# Tuning a nanobody against an acyl carrier protein

The target is the acyl carrier protein from Solitalea.

Target sequence: MNNTEKLINVFSNALGINKEKVNEQLSYQSVKQWDSMAHMVLVAEIEDSFNINIQDKDITQMDTFGNTRNLLEKYNVQFD

Starting nanobody, numbered sequentially rather than by an antibody scheme: QVQLQESGGGLVQPGGSLRLSCAASGTIFSLLILGWYRQAPGKERELVASINEDGIAKYAESVEGRFTISRDNVKNTLYLQMNSLKPEDTAMYYCRDFNTKSWGQGTQVTVSS

Predicted complex (target, then binder):
Amino acid sequence: MNNTEKLINVFSNALGINKEKVNEQLSYQSVKQWDSMAHMVLVAEIEDSFNINIQDKDITQMDTFGNTRNLLEKYNVQFD
Amino acid sequence: QVQLQESGGGLVQPGGSLRLSCAASGTIFSLLILGWYRQAPGKERELVASINEDGIAKYAESVEGRFTISRDNVKNTLYLQMNSLKPEDTAMYYCRDFNTKSWGQGTQVTVSS
Repeated sequence: MNNTEKLINVFSNALGINKEKVNEQLSYQSVKQWDSMAHMVLVAEIEDSFNINIQDKDITQMDTFGNTRNLLEKYNVQFD
Repeated sequence: QVQLQESGGGLVQPGGSLRLSCAASGTIFSLLILGWYRQAPGKERELVASINEDGIAKYAESVEGRFTISRDNVKNTLYLQMNSLKPEDTAMYYCRDFNTKSWGQGTQVTVSS
């Protein structure tokens, strides 16, 4: 499983949405499933899946799937 | 520092029920966002259910309709009621405080005939 597919799975499971709905424009509160509780869960699941610790200043920048993927490169998570 | 202690695991037959408890200390329990995870042998740890401070719950698809997460803010305890248990529910179950990212020690649930 590549890191893009792994990240899509984390979003799908943490938010409770189908993988097909996980795209570059999926954003915080654009679907009812991505609320403040889901955001905290999502951050925790990403940290666990990639064995990283995301700084608080970066958490607020994780507002779309695309921004999240780009941010994770800062933490040495490489995407295709 | 938040301390979390799970209990209530055990051996149960398929179709049976168990209620897991997670006692919390070292924080204001009523403010926490909490969850239950499980890890089966040879598998990654997965989120089973979560609950916010207002009691709004979310569930993994695999357990929805069978498991109920709840909280008792008087007893500072998180619960997981597990009904209609299946062998695939066999795992070590952990509670988690999402606010401080703290984990409990885990409690073993084994579903076997």

All structures and outcomes here are a model's predictions, plausible but untested by experiment.

## Round 1

Problem: What do S50E and I56V, both in the nanobody's CDR2 loop, do to the starting design?

Solution: Computed binding goes down. Originally, S50 grazes target M37 and V41, and I56 grazes M37. The model cannot place the variant reliably, but a charged glutamate may be a poor neighbour for those hydrophobic side chains. Both mutations are dropped.

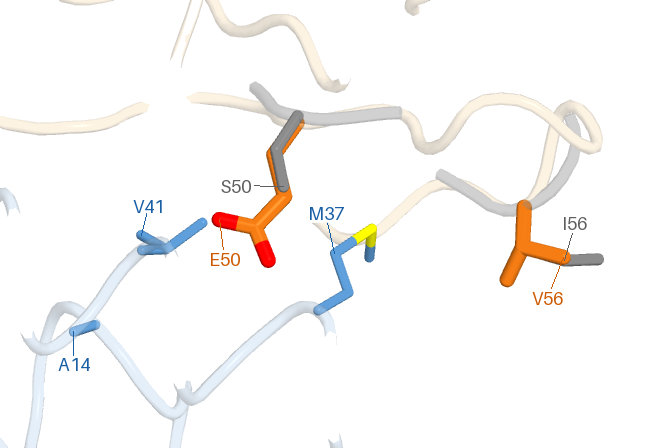
S50E and I56V with target A14, M37 and V41, showing old side chains in gray, new ones in orange and target residues in blue. Dashes in these pictures mark polar contacts in a single prediction; the description keeps to bonds found in a majority of the models.

## Round 2

Problem: How does S50R fare together with R96Y in CDR3?

Solution: The pair sends computed binding down. Tyrosine lacks the charge behind R96's salt bridge to target D48, while S50R puts a charge beside target M37 and V41. Either could hurt, and the variant's position is too uncertain to show new contacts.

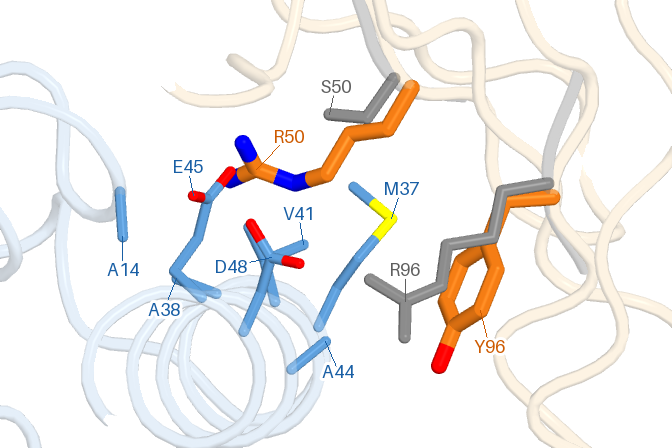
S50R and R96Y with target M37, V41, E45 and D48.

## Round 3

Problem: What happens with I51L in CDR2 plus F98V and N99Q in CDR3?

Solution: Computed binding falls, so the starting design remains the current lead. F98 rests against target M40, V41 and A44, whereas I51 and N99 only skim the target. No dependable structure emerges, though valine plausibly covers less of that hydrophobic patch than an aromatic ring.

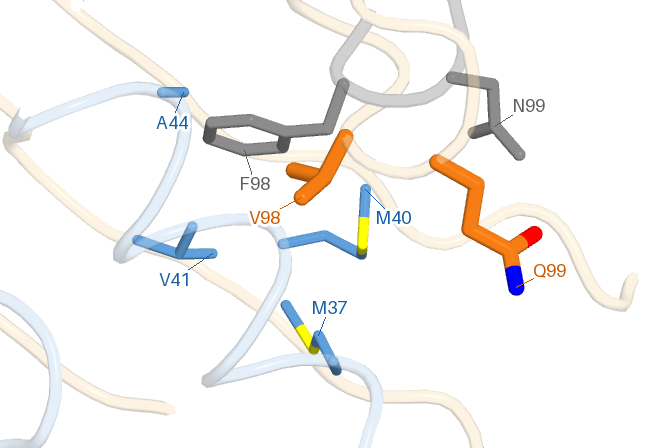
F98V and N99Q with target M37, M40, V41 and A44.

## Round 4

Problem: What comes of combining S50Y and I56N in CDR2 with N99Y in CDR3?

Solution: Computed binding goes up, and this triple mutant becomes the current lead. Where serine hardly reached, Y50 lies against target M37 and V41 and hydrogen-bonds to the backbone of target A14. The nanobody's framework residue L47 also gains contact with target E45.

N56 stays at the edge of target M37, and Y99 has no stable contact where asparagine brushed target M40. Y50, with a ring for the hydrophobic surface and a hydroxyl for the backbone, is a plausible contributor, but its effect is not isolated.

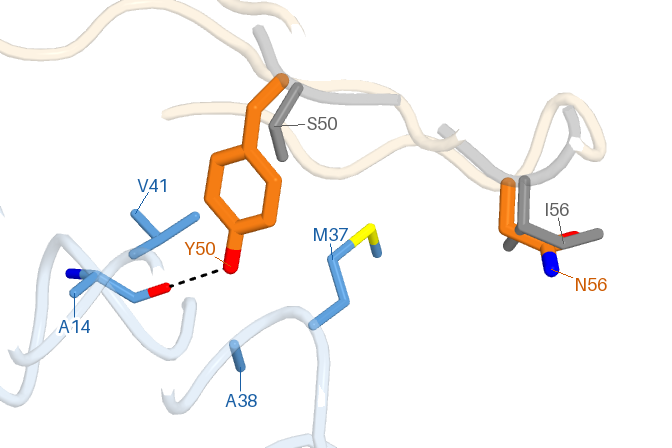
S50Y and I56N with target A14, M37, A38 and V41.

## Round 5

Problem: How does the current lead respond to I33V in CDR1, Y50F and R96W?

Solution: Computed binding drops sharply, and no trustworthy complex is predicted. Each mutation takes something away. Valine shortens a side chain that meets target M37 and M40, phenylalanine lacks the hydroxyl that bonds to target A14, and tryptophan cannot form a salt bridge with target D48.

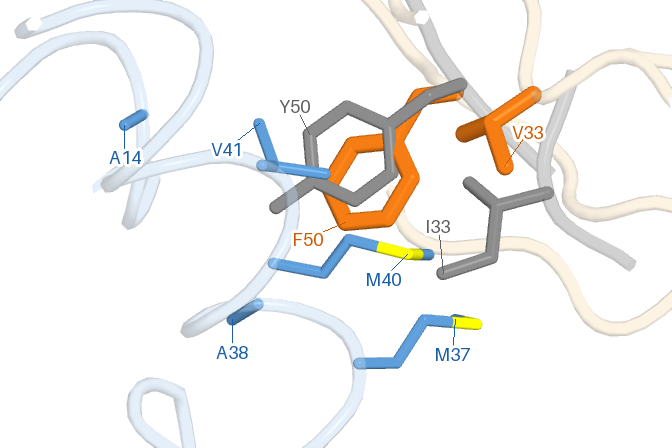
Y50F and I33V with target A14, M37, M40 and V41.

## Round 6

Problem: What if CDR3 takes R96H and F98W?

Solution: Computed binding goes far down. Histidine is shorter than arginine and mostly neutral, so it is probably a poor partner for target D48. Tryptophan may also crowd F98's spot on target M40, V41 and A44, although the new arrangement is unresolved.

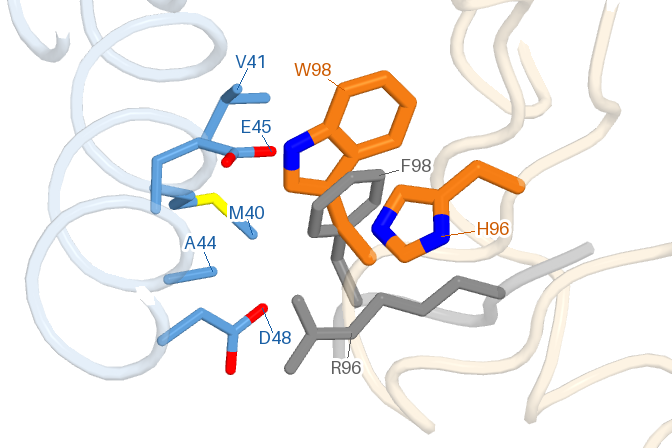
F98W and R96H with target M40, V41, A44 and D48.

## Round 7

Problem: What is the effect of N56S and K58N in CDR2?

Solution: The result is a steep fall in computed binding. N56 has little contact to lose, but K58 forms a salt bridge with target D35, hydrogen-bonds to the backbone of target Q33 and leans on target M37. Asparagine's shorter reach and missing charge may matter, though there is no reliable structure to check.

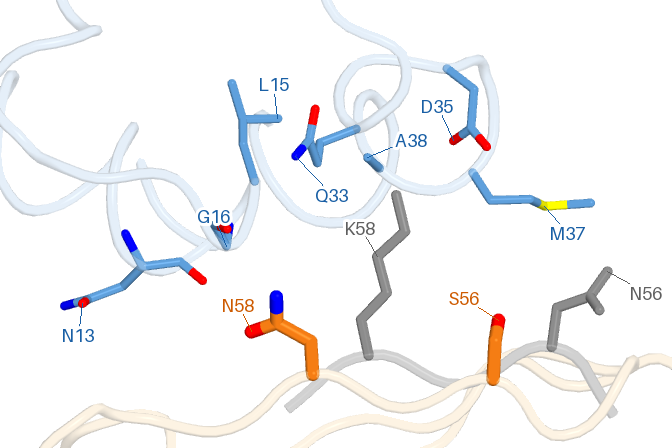
K58N and N56S with target Q33, D35 and M37.

## Round 8

Problem: Where do three CDR2 mutations, Y50S, N52W and N56T, take the design?

Solution: They take computed binding a long way down, with no settled placement on the target. Serine gives up the ring that spans target M37 and V41, while tryptophan adds considerable bulk where N52 already meets M37. Position 56 was only marginally involved.

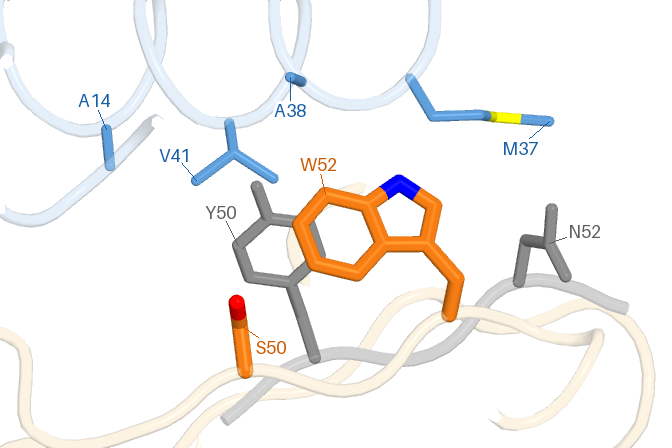
N52W and Y50S with target A14, M37, A38 and V41.

## Round 9

Problem: What do N56W and K58H bring to CDR2?

Solution: Computed binding moves down. W56 finds no lasting contact despite its size. H58 hydrogen-bonds to the backbone of target N13 but gives up lysine's links to target Q33, D35 and M37, and the nanobody's Y50 also comes away from M37. The new bond apparently does not cover those losses.

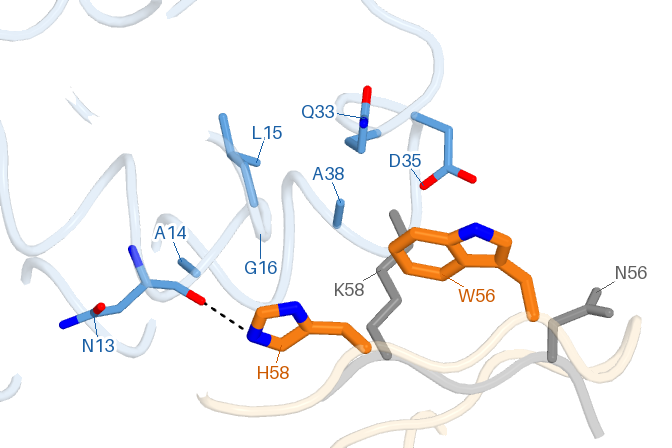
K58H and N56W with target N13, Q33 and D35.

## Round 10

Problem: How do N56M in CDR2 and R96S in CDR3 play out?

Solution: Computed binding plunges. Serine has neither the length nor the charge to reproduce R96's pairing with target D48, which seems a likelier cause than replacing the peripheral N56. The model offers no firm contacts for either new residue.

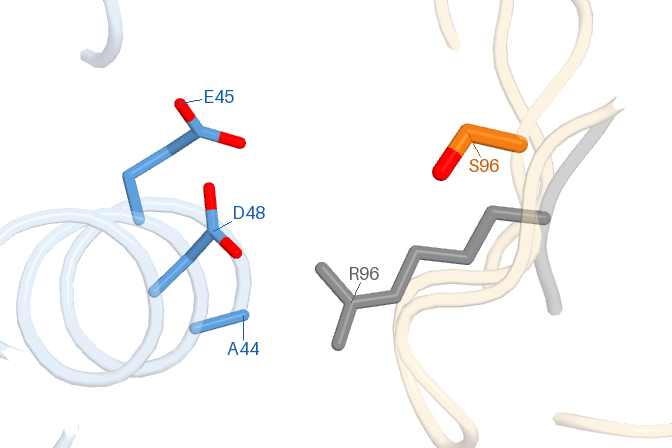
R96S with target A44, E45 and D48.

## Round 11

Problem: What happens when Y50S is paired with N56I?

Solution: Computed binding goes down heavily, and the complex is poorly defined. Both mutations restore starting residues, leaving only N99Y from round 4. That mutation is therefore not enough alone, which fits the idea that Y50's contacts with target A14, M37 and V41 matter.

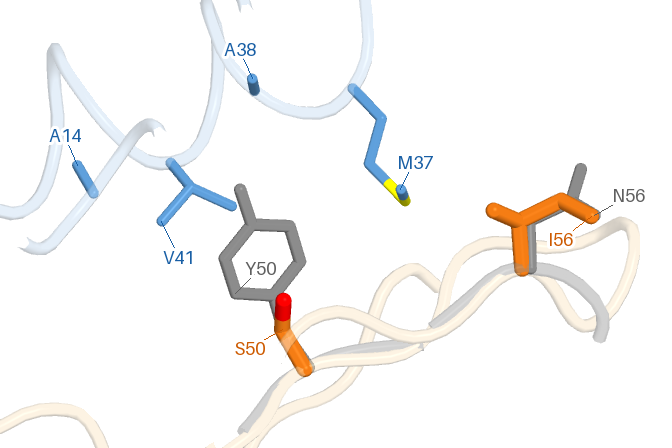
Y50S and N56I, laid onto the earlier design's pose, with target A14, M37, A38 and V41.

## Round 12

Problem: And if Y50S comes with I33F in CDR1?

Solution: Computed binding declines. F33 keeps isoleucine's contacts with target M37 and M40 and extends to V41, but S50 only brushes the surface tyrosine covered. Nanobody L47 also leaves target E45, and K58 loses its bond to target Q33. A ring at 33 does not appear to replace the one at 50.

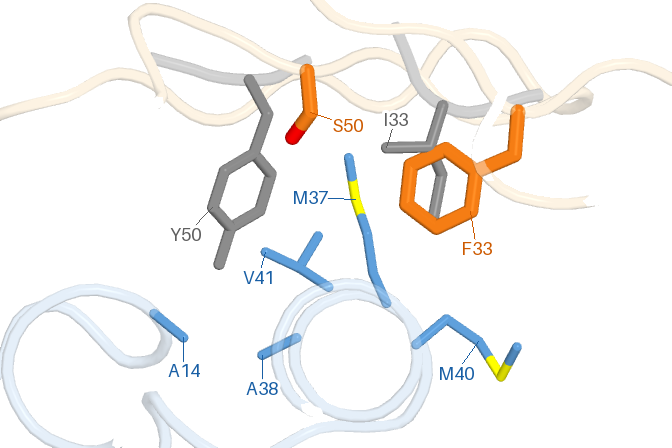
I33F and Y50S with target A14, M37, M40 and V41.

## Round 13

Problem: What does Y50S do alongside its CDR2 neighbour N52K?

Solution: Down goes computed binding, by a wide margin. The tyrosine that reaches target A14 is gone, and a long, charged lysine replaces the asparagine against hydrophobic target M37. Both are plausible costs, but the variant's placement is uncertain.

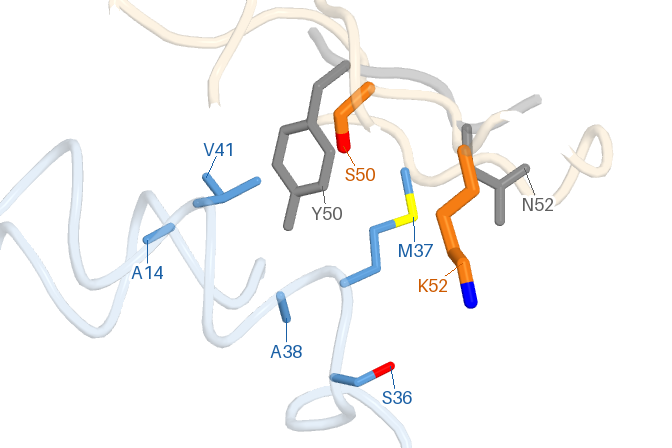
Y50S and N52K with target A14, S36, M37 and V41.

## Round 14

Problem: How does the design take I33T with Y50L?

Solution: Computed binding sinks steeply, leaving the round 4 design as the current lead. Threonine offers less hydrophobic surface to target M37 and M40, and leucine's side chain cannot hydrogen-bond to target A14. With no clear structure for the variant, these remain possible explanations.

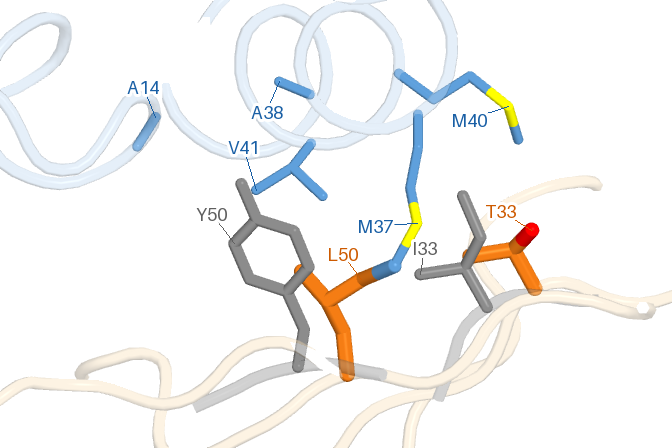
Y50L and I33T with target A14, M37, M40 and V41.

## Round 15

Problem: What follows from I51L in CDR2 and K101R in CDR3?

Solution: Computed binding rises, and both mutations join the current lead. The mutated sites do little to explain why: L51 still grazes target M37, and R101 keeps lysine's salt bridge to target E47.

The contacts shift elsewhere in CDR2. Y50 and N52 trade target M37 for target A38 and D35, respectively. The backbone of nanobody E53 gains a hydrogen bond to D35, while K58 loses its salt bridge there. This resettling may underlie the gain, but it cannot be assigned to either mutation.

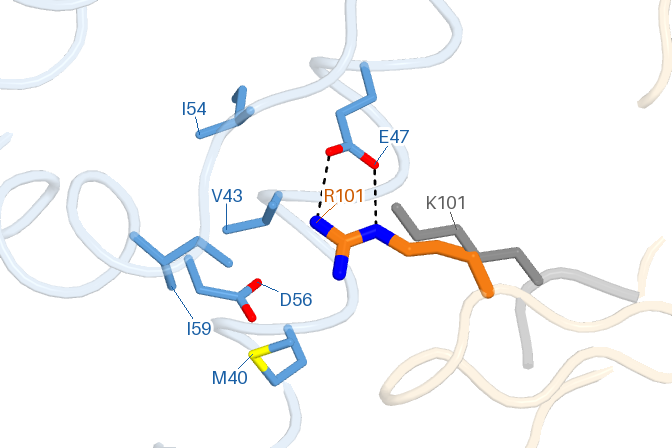
K101R with target M40, V43, E47 and D56.

## Round 16

Problem: What do Y50F and L51S, side by side in CDR2, do to the current lead?

Solution: They drive computed binding far down, and the model finds no convincing fit. Phenylalanine retains the ring that meets target A38 and V41 but loses the hydroxyl for target A14. L51 has little target contact, so any harm from serine might come through the loop's shape.

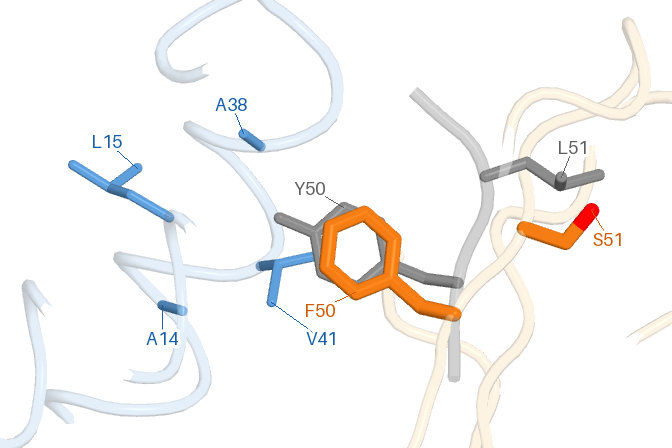
Y50F and L51S with target A14, L15, A38 and V41.

## Round 17

Problem: How does I33F fare when combined with R101K?

Solution: Computed binding goes down, and neither mutation is kept. F33 again adds target V41 to M37 and M40, and K101 still pairs with target E47. Nanobody Y99 gains contact with target M40, while N52 slips off target D35. These mixed changes do not clearly explain the decline.

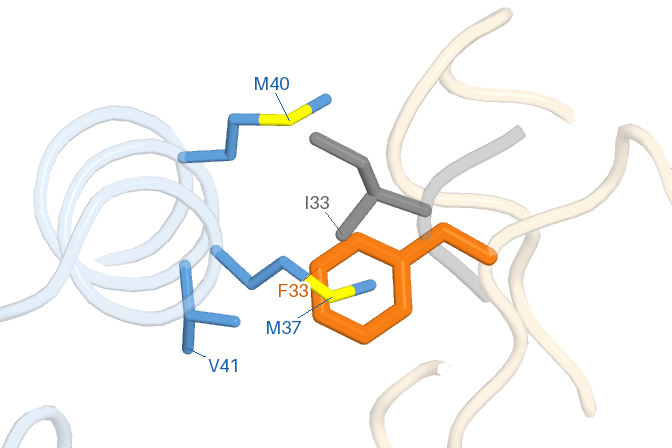
I33F with target M37, M40 and V41.

## Round 18

Problem: What results from Y50R in CDR2 with F98M in CDR3?

Solution: Computed binding takes a large step down. Two aromatic rings disappear, one from target A38 and V41 and the other from target M40, V41 and A44. The new contacts cannot be read reliably, but flexible side chains, one of them charged, probably suit this hydrophobic surface less well.

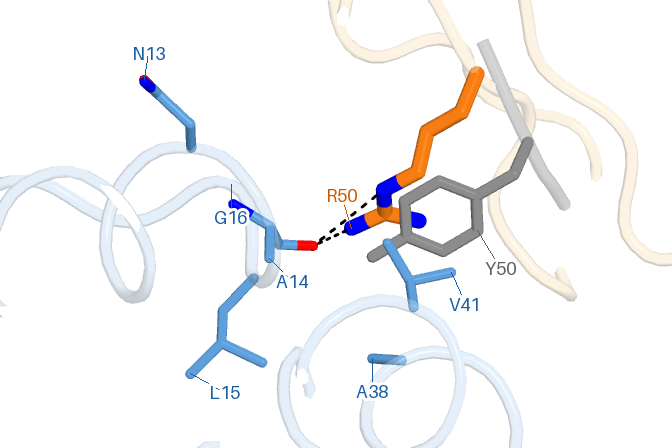
Y50R with target N13, A14, A38 and V41.

## Round 19

Problem: What happens when CDR1 takes L32E and I33W?

Solution: Computed binding goes up, and both mutations are kept. W33 holds on to target M37 and M40 and also reaches S36. E32 lightly touches target M37, where leucine had no consistent contact.

Elsewhere on the nanobody, L47 settles against target V41, Y50 regains target M37 as E53 loses it, and N52 hydrogen-bonds to the backbone of target Q33. Tryptophan's broad ring may suit the two methionines, though its effect cannot be separated from that of L32E.

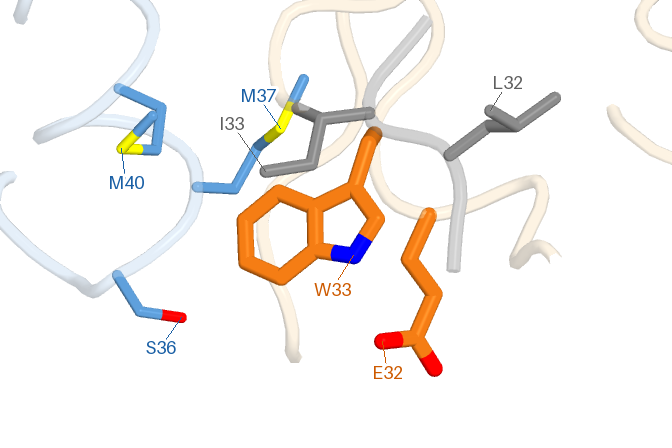
I33W and L32E with target S36, M37 and M40.

## What this target wants from a binder

The round 19 design is the best overall, with computed binding far above the start. It carries L32E, I33W, S50Y, I51L, I56N, N99Y and K101R, and its interface is predicted with confidence.

Final sequence: QVQLQESGGGLVQPGGSLRLSCAASGTIFSLEWLGWYRQAPGKERELVAYLNEDGNAKYAESVEGRFTISRDNVKNTLYLQMNSLKPEDTAMYYCRDFYTRSWGQGTQVTVSS

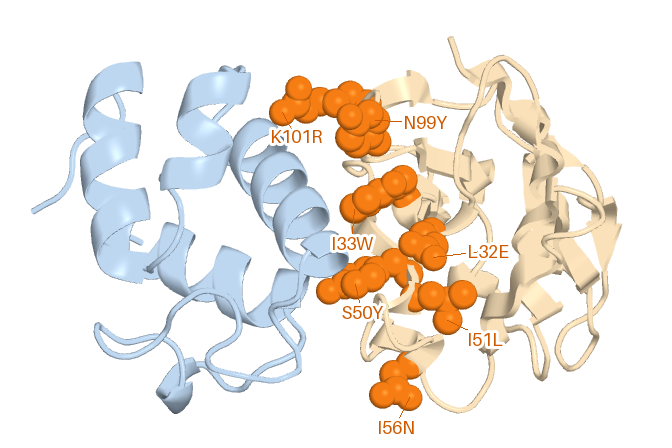
The whole final complex, with the target in pale blue, the nanobody in pale orange and side chains that differ from the start as orange spheres.

The predictions favor aromatic cover for the target's hydrophobic helical face of M37, A38, M40, V41 and A44. Nanobody W33, Y50 and F98 provide it, helped by L47. Tyrosine seems especially suited to position 50 because it also bonds to the backbone of target A14.

They also favor long, positive side chains facing the nearby acids: R96 pairs with target D48, and R101 with target E47 and D56. Hydrogen bonds complete the interface, from nanobody Y37 to target E45, N52 to target Q33 and D35, E53 to target D35 and S36, and K58 to target N13. Nanobody E53 and D54 already sit near the like-charged target D35, so more negative charge there may be unwelcome.

The predictions argue against replacing Y50, K58, R96 or F98. Every variant that does so loses computed binding, although always alongside other mutations. Bulk alone is not enough either: tryptophan at 56 finds no steady partner, and both phenylalanine variants at 33 fall short despite reaching more of the target.